The target is a DUF6292 domain-containing protein from Pseudonocardiaceae, possibly a single domain of it. Its binding site spans several strands and their neighbouring loops.

Target sequence: MLLSGPDRLTTESVHEDPLLLRRALAGYVRAVADAVGVSEEGTSCEVADTVTAYVALSRRSPRFPGRDLMLLWSSRQGWTLSVETAPAEQPLLVSRLGGDAVPEPALVGRFVTQVVSAPDGGAWTPQPVRPARDHRDLRSRLERCVRPVVKQF

Starting nanobody: QVQLVESGGGLVQAGGSLRLSCTASGYISSNSIMAWYRQAPGKERELVAAIIGDGYTNYADSVKGRFTISRDNTKNTVSLQMDSLKPEDTAVYYCNASYVSRDDGDYYEFWGQGTQVTVSS

Co-folded model of the target and the binder:
Amino acid sequence: MLLSGPDRLTTESVHEDPLLLRRALAGYVRAVADAVGVSEEGTSCEVADTVTAYVALSRRSPRFPGRDLMLLWSSRQGWTLSVETAPAEQPLLVSRLGGDAVPEPALVGRFVTQVVSAPDGGAWTPQPVRPARDHRDLRSRLERCVRPVVKQF
Amino acid sequence: QVQLVESGGGLVQAGGSLRLSCTASGYISSNSIMAWYRQAPGKERELVAAIIGDGYTNYADSVKGRFTISRDNTKNTVSLQMDSLKPEDTAVYYCNASYVSRDDGDYYEFWGQGTQVTVSS
């Protein structure tokens, strides 16, 4: 039983081991990539001053013909959907998921599908973001979203 | 820091028109979303119209065909032309701008203070 008491075996655990957080984030982002139908090769994560992730989408929207889409994530604001732009240019923001900063991967998949496929441009109305309280809470949320093995064929 | 200032609200008869304008005081990337939200007394704030970048627009079903959002990046301005106004359009209208920064990958959002639109029957 890993509870708050025993999990504080050191006072320094407030800083949360960046390697453990990075592994949790990478696992979560792979689950999101699977939910949106792309390989992990199109993903990246960074744990630094900010905690962020990126997923290159293979799907395109008829509203942005010939243009690639991407998901961006931050621990403070959760997922956003953007059109890819040149490196010196800000991303072209299309929509924000809102709500839990670490949502179930399936919800991210539905968000992408609704925004990408909708003829009206995906009128997704975001709820206020619910960020993690700290990096320990963040790791816990990320780990909860990694699905256990359900079936092997 | 970006500040958004709305103008153009007021009292108008049903069937009339108003044009709202919103000017940003700081830099806003042309790749941002600019939007109008409204909030009537006792109701939640709702999206009215949004413009993504320089021309991709979304409208609430209740305003389609009556309202037109437009954006002038050279003046840092977003406008909402409101035609065929109904008493149900009475609300405080808020300008909103949002973008994702390439520098830190994070989302930023700014709100105006709102402008009152009152449509009398």
């Amino acid at each position: 039983m890993l509870l708050s008491g025993p999990d504080r075996l050191t006072t320094e655990s407030v800083h949360e081991d960046p390697l453990l957080l990075r592994r949790a984030l990478a696992g979560y982002v792979r689950a999101v990539a699977d939910a949106v139908g792309v390989s992990e090769e199109g993903t990246s994560c960074e744990v630094a001053d900010t905690v962020t992730a990126y997923v290159a989408l293979s799907r395109r929207s008829p509203r942005f013909p010939g243009r690639d889409l991407m998901l961006l994530w931050s621990s403070r604001q959760g997922w956003t959907l953007s059109v890819e732009t040149a490196p010196a240019e800000q991303p072209l923001l299309v929509s924000r998921l809102g709500g839990d900063a670490v949502p179930e991967p399936a919800l991210v998949g539905r968000f992408v599908t609704q925004v990408v496929s909708a003829p009206d441009g995906g009128a997704w109305t975001p709820q206020p973001v619910r960020p993690a309280r700290d990096h320990r809470d963040l790791r816990s949320r990320l780990e909860r979203c990694v699905r256990p093995v359900v079936k092997q064929f | 820091q970006v500040q958004l200032v709305e103008s153009g609200g007021g009292l108008v008869q049903a069937g009339g028109s108003l044009r709202l304008s919103c000017t940003a005081s700081g830099y806003i990337s042309s790749n941002s979303i600019m939007a109008w939200y409204r909030q009537a007394p006792g109701k939640e704030r709702e999206l009215v119209a949004a413009i993504i970048g320089d021309g991709y627009t979304n409208y609430a079903d209740s305003v389609k065909g009556r309202f037109t959002i437009s954006r002038d990046n050279t003046k840092n301005t977003v406008s909402l032309q409101m035609d065929s106004l109904k008493p149900e359009d009475t609300a405080v209208y808020y300008c909103n701008a949002s973008y994702v920064s390439r520098d830190d990958g994070d989302y930023y959002e700014f709100w105006g203070q709102g402008t009152q639109v009152t449509v009398s029957s």

Numbering runs sequentially along each chain, without an antibody scheme. Every structure and binding outcome here comes from computation, not experiment.

Initially, the binder's CDR1 loop lies along target E89 to V94, CDR2 meets target R63 and F64, and CDR3 reaches from target R76 to P87.

## Round 1: position 31

If we mutate N to F at position 31, should we expect a better binder? No, expect a decline.

Binder N31 hydrogen-bonds to target E89 and the backbone of Q90 and L93. Phenylalanine keeps no steady contact, suggesting that a bulky ring suits this spot poorly.

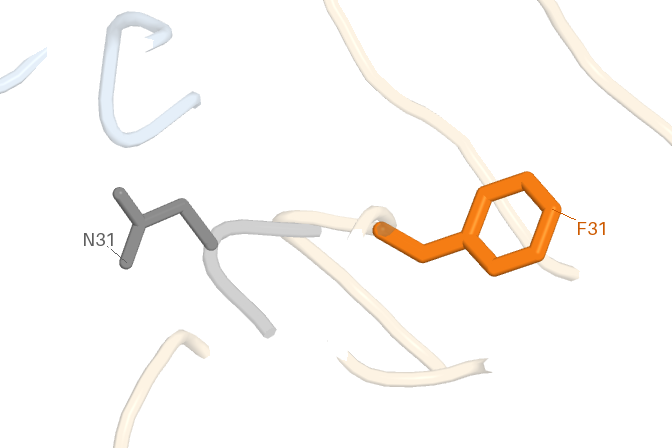
N to F at position 31, with the old side chain gray and the new orange; target residues, blue elsewhere, are too distant to appear. Throughout, dashed lines are the polar contacts of just the one model drawn; the text counts only contacts that most of the models share.

## Round 2: positions 31, 57 and 99

Do N to S at position 31, T to E at 57 and Y to V at 99 make a better or worse binder? A far worse one, by prediction.

Binder N31 and T57 hydrogen-bond to the target, while Y99 only grazes it. The variant cannot be placed reliably, so its contacts offer no explanation.

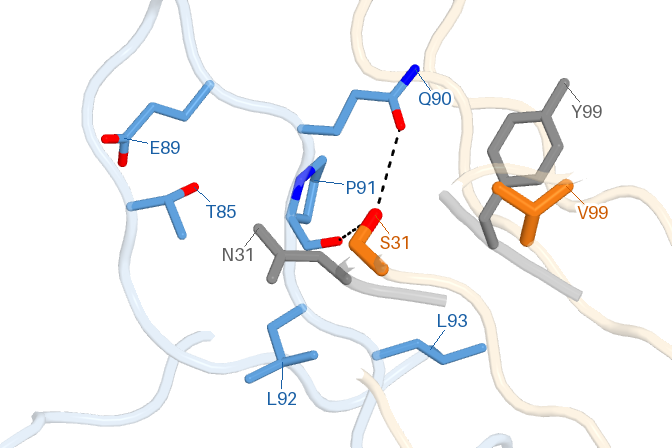
N to S at position 31 and Y to V at 99, with target E89 to L93.

## Round 3: position 100

Is V to W at position 100 predicted to improve on the running best? No, they are roughly equal, and the starting design stays.

Valine rests on target T80 and L93. Tryptophan instead reaches target T52, L72, W73, S74 and P91, apparently an even trade.

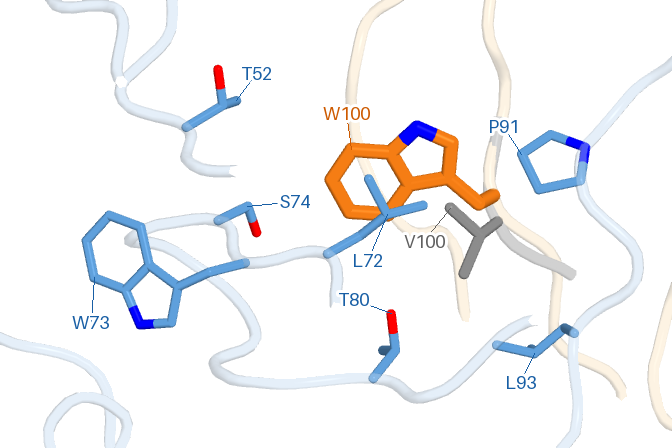
V to W at position 100, with target T52, L72, T80 and L93.

## Round 4: positions 58, 105 and 107

Is binding lost with N to Q at position 58, G to F at 105 and Y to F at 107? No, predicted binding improves, and all three mutations carry forward.

Where glycine offers almost nothing, binder F105 lies against target T52, A53 and L72. Binder F107 keeps tyrosine's partners, while Q58 gives up a hydrogen bond to target R63. The added nonpolar packing may help, but no mutation is tested alone.

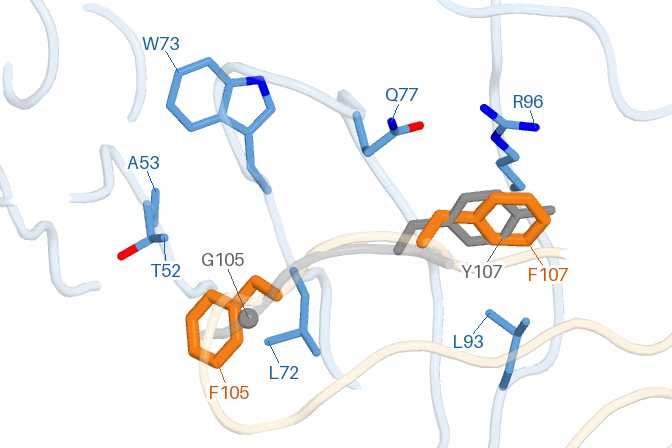
G to F at position 105 and Y to F at 107, with target T52, L72, L93 and R96.

## Round 5: positions 31, 56 and 105

Do N to A at position 31, Y to D at 56 and F to M at 105 disrupt association? Yes, severely, in the model.

Binder A31 loses the hydrogen bonds to target E89 and Q90, and M105 touches only target L72. Binder D56 gains a salt bridge with target R63, which seemingly cannot offset the combined losses.

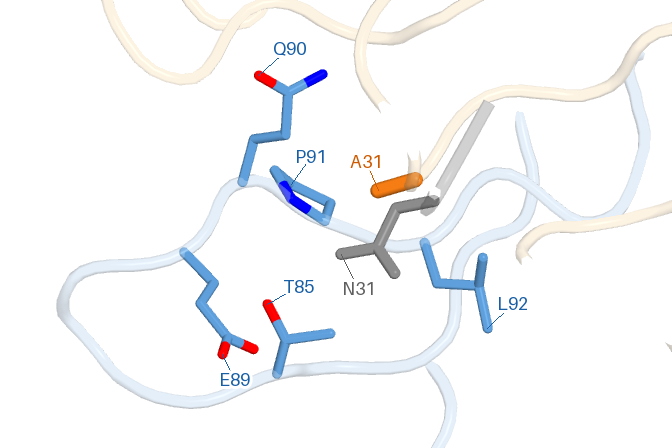
N to A at position 31, with target E89, Q90 and L92.

## Round 6: position 102

Should we expect an improvement from R to T at position 102? No, expect a decline.

Arginine hydrogen-bonds along the target loop at T85, P87 and E89. Threonine keeps only a contact with target P91 and is probably too short to reach the rest.

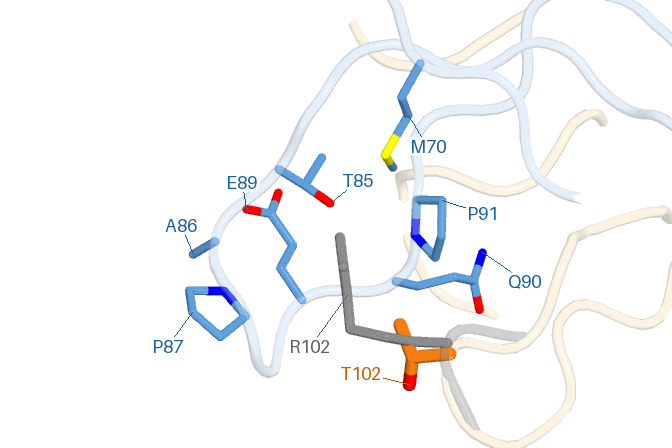
R to T at position 102, with target T85, P87, E89 and P91.

## Round 7: position 107

Does F to D at position 107 make the binder better or worse? The prediction is far worse.

The ring nestles against target Q77, T80, L93 and R96, whereas the aspartate variant has no dependable pose. A small, charged group presumably cannot replace that packing, even with an arginine nearby.

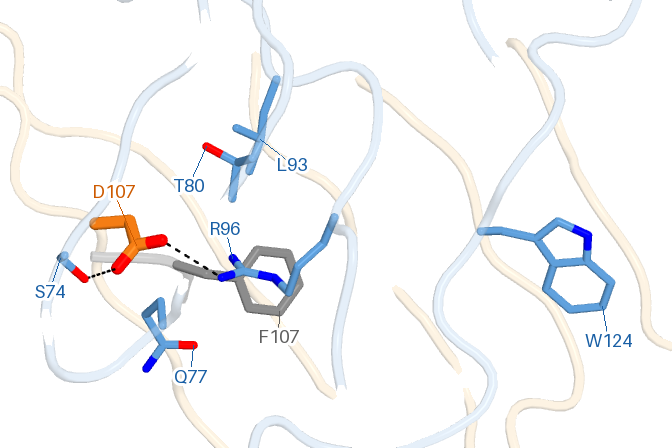
F to D at position 107, with target Q77, T80, L93 and R96.

## Round 8: position 106

Is D to W at position 106 predicted to beat the running best? No, it is a large step backward.

Tryptophan still touches target R76 and Q77, but aspartate's salt bridge to R76 and hydrogen bond to S74 disappear. Charge and hydrogen bonding seem to matter more here than bulk.

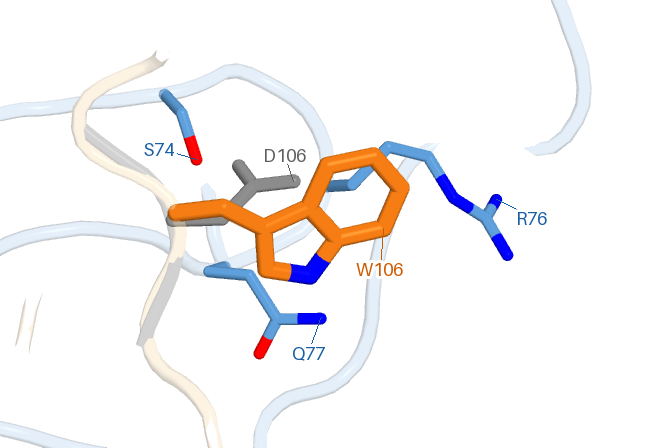
D to W at position 106, with target S74, R76 and Q77.

## Round 9: positions 56, 105 and 107

Is binding lost with Y to H at position 56, F to Y at 105 and F to R at 107? Yes, predicted binding falls sharply.

Binder H56 loses target F64 and D120, and binder Y105 loses target A53. Binder R107 brings a positive charge close to target R96. Repulsion and reduced packing may both contribute.

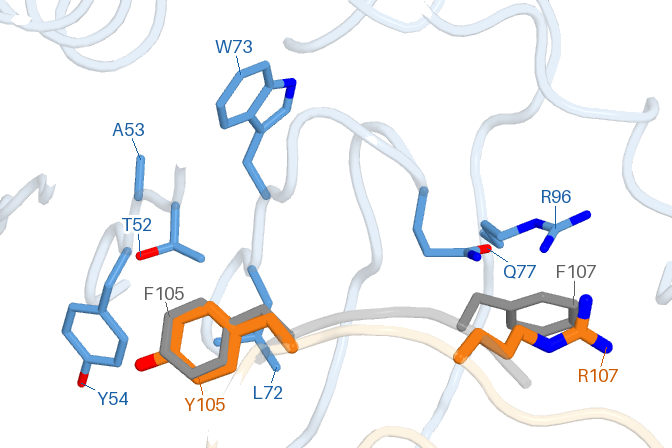
F to Y at position 105 and F to R at 107, with target T52, L72, Q77 and R96.

## Round 10: position 52

Does I to F at position 52 disrupt association? No, modelled association is about the same, and isoleucine stays.

The side chain trades target F64 and L92 for R63 and W124. Binder D54 gains a salt bridge to target R63 while binder N31 loses hydrogen bonds, changes that may cancel.

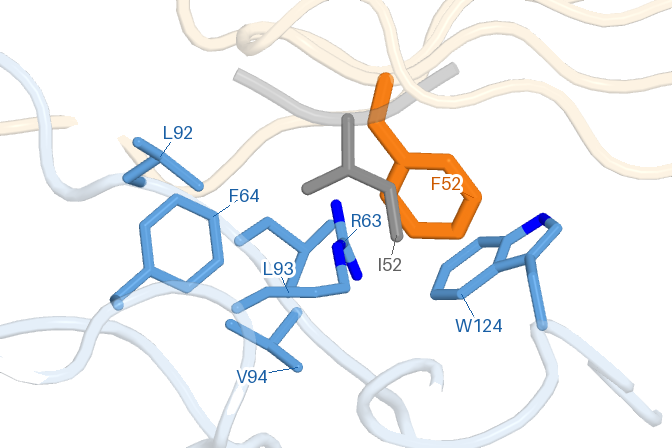
I to F at position 52, with target R63, F64, L92 and W124.

## Round 11: positions 33, 99 and 107

If we introduce I to Y at position 33, Y to S at 99 and F to G at 107, should the binder improve? No, a decline is expected.

Binder Y33 keeps target L93 and V94 and adds S95. However, binder S99 loses target Q90, and G107 gives up the ring's packing, plausibly leaving a gap.

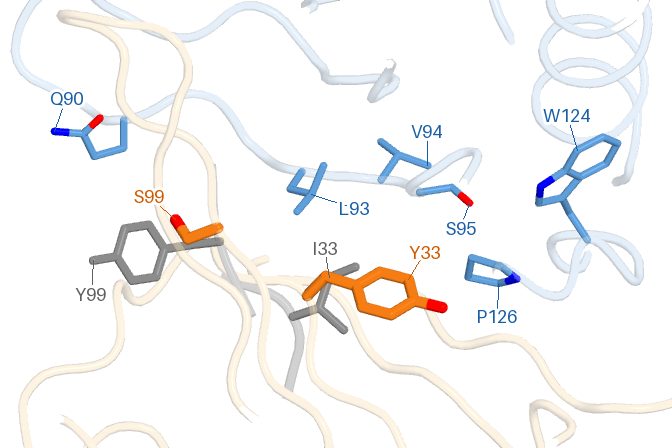
I to Y at position 33 and Y to S at 99, with target Q90, L93, V94 and S95.

## Round 12: positions 33, 52 and 58

Is the binder better or worse with I to G at position 33, I to Y at 52 and Q to N at 58? Worse, as computed.

Binder G33 loses its hold on target L93 and V94, Y52 leaves target F64 and L92 for R63, and position 58 stays peripheral. Uncovering those hydrophobic residues is a likely cost.

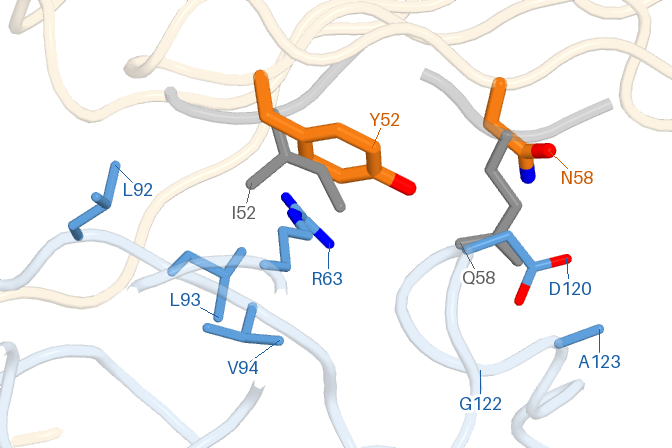
I to Y at position 52 and Q to N at 58, with target R63, L92 and D120.

## Round 13: position 33

Is I to R at position 33 predicted to improve on the running best? Yes, and it carries forward.

Arginine's long stem preserves contact with target L93, and the residue adds a hydrogen bond to the target's V94 backbone. Binder Q58 now bonds to target S95 and binder E109 pairs with target R96, although binder N31 loses a backbone bond. Packing combined with hydrogen bonding appears to suit this strand.

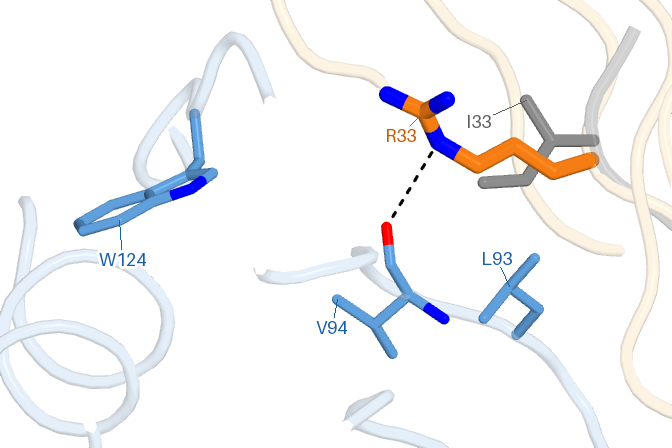
I to R at position 33, with target L93, V94 and W124.

## Round 14: position 104

Is binding lost with D to G at position 104? No, a gain is predicted, and the mutation joins the running best.

Neither residue does more than brush the target, so direct contacts do not explain this. Glycine may let CDR3 settle differently: binder R102 trades a hydrogen bond to target T85 for one to the backbone of A88.

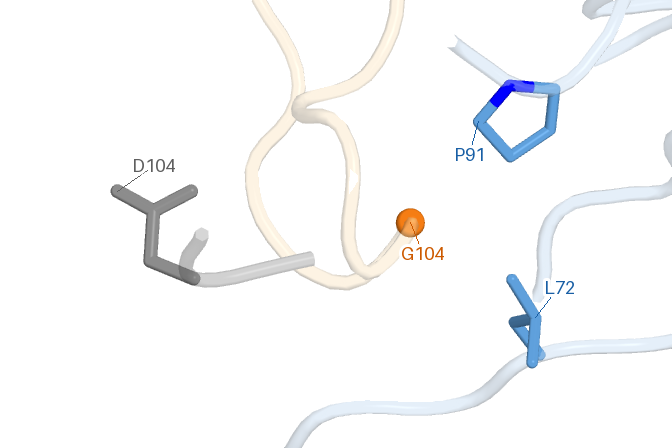
D to G at position 104, with target L72 and P91.

## Round 15: position 56

Does Y to W at position 56 disrupt association? No, predicted association is essentially unaffected, and tyrosine stays.

Tryptophan keeps target R63 and F64 and adds S61, L69, V83 and V94, while binder I52 loses target V94. Touching more residues need not make a better design.

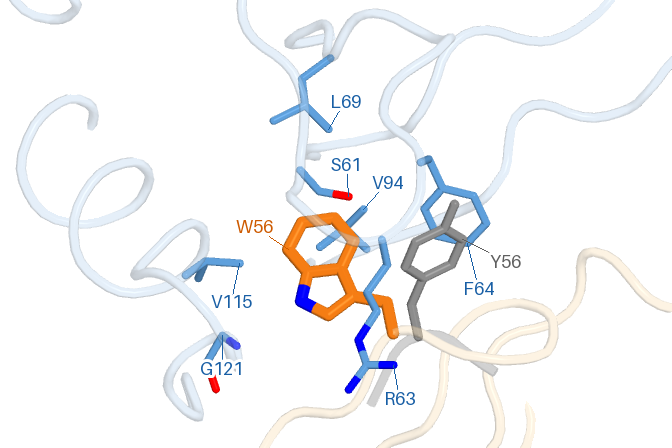
Y to W at position 56, with target R63, F64, L69 and V94.

## Round 16: positions 33, 101 and 104

Should we expect improvement from R to F at position 33, S to V at 101 and G to V at 104? No, expect a steep decline.

Binder F33 keeps target L93 but loses the hydrogen bond to V94. Both new valines, like their predecessors, scarcely meet the target. The binder also shifts, taking its L47 away from target A123 and T125, and the cause cannot be pinned on one mutation.

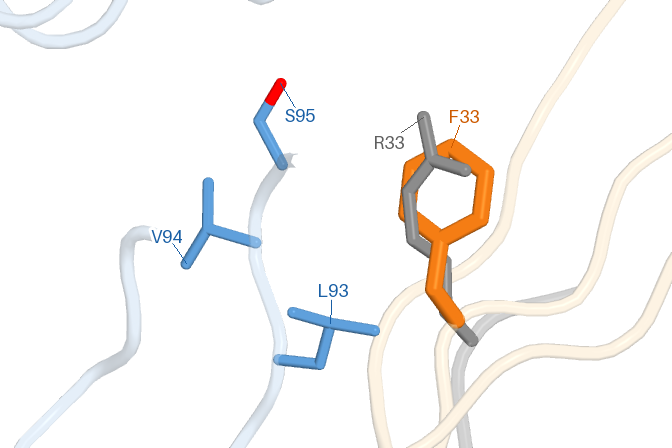
R to F at position 33, with target L93, V94 and S95.

## Round 17: positions 33, 52 and 53

Do R to M at position 33, I to L at 52 and G to F at 53 give a better or worse binder? A far worse one, in the model.

The binder repositions, and its residues 33 and 52 largely leave target L92 to V94. Binder M33 finds target W124, and F53 finds target F64 and L92, apparently poor compensation.

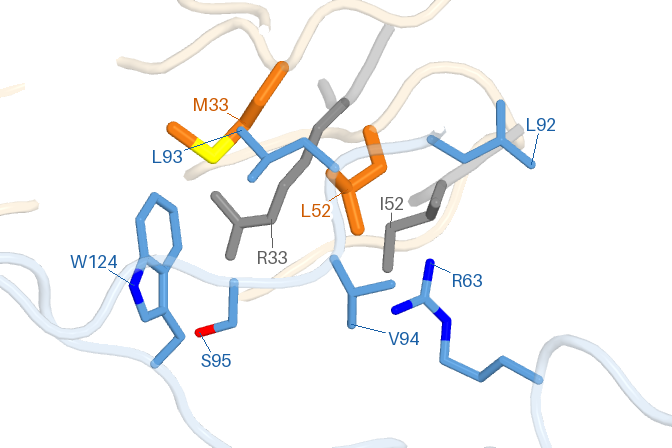
R to M at position 33 and I to L at 52, with target L92 to V94 and W124.

## Round 18: positions 101, 103 and 107

Are S to P at position 101, D to L at 103 and F to H at 107 predicted to beat the running best? No, they are a major step backward.

Of the original residues, only binder F107 has substantial contacts, with target Q77, L93 and R96. A more polar ring or a stiffer loop could hurt, but the variant's placement is too uncertain to tell.

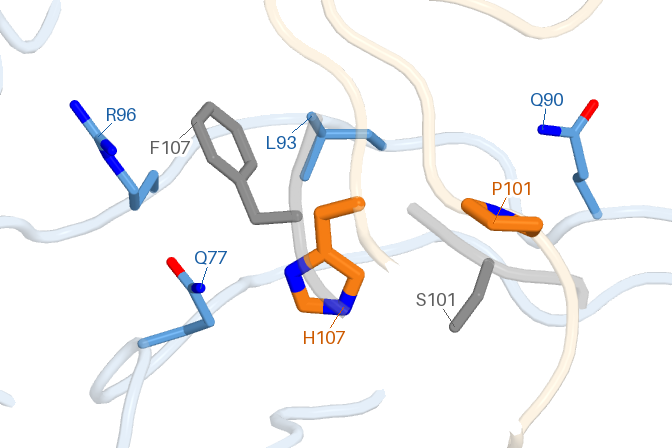
S to P at position 101 and F to H at 107, with target Q77, Q90, L93 and R96.

## The overall best

The round 14 design is predicted to bind far better than the start. It carries I to R at position 33, N to Q at 58, D to G at 104, G to F at 105 and Y to F at 107.

Final sequence: QVQLVESGGGLVQAGGSLRLSCTASGYISSNSRMAWYRQAPGKERELVAAIIGDGYTQYADSVKGRFTISRDNTKNTVSLQMDSLKPEDTAVYYCNASYVSRDGFDFYEFWGQGTQVTVSS

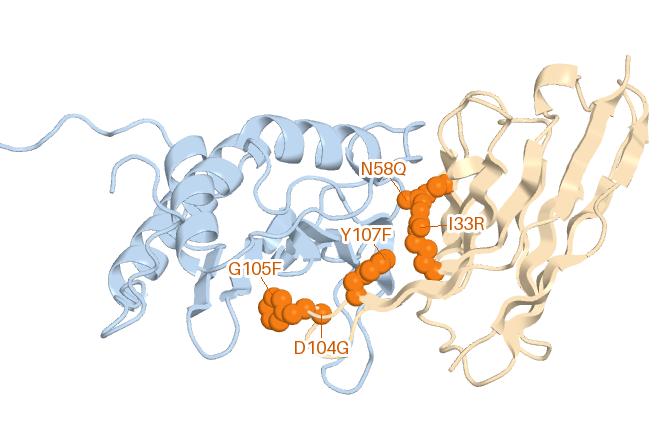
The final complex, with the target pale blue, the binder pale orange and the mutated side chains as orange spheres.

## What this target wants

Along target L92 to S95, the predictions favor packing combined with hydrogen bonds, supplied by binder R33, I52 and Q58. They also favor polar binder N31 beside target Q90, and accept either tyrosine or tryptophan at binder position 56 against target R63 and F64.

In CDR3, they favor a long hydrogen-bond donor at 102, glycine at 104 and an acid at 106 facing target R76. Phenylalanines at 105 and 107, adopted together with Q58, cover target L72 and L93, while binder E109 pairs with target R96.

The predictions argue against a bulky ring at binder position 31 or 106, a short side chain at 102, a charge at 107, and combinations that pull the binder off target L92 to V94.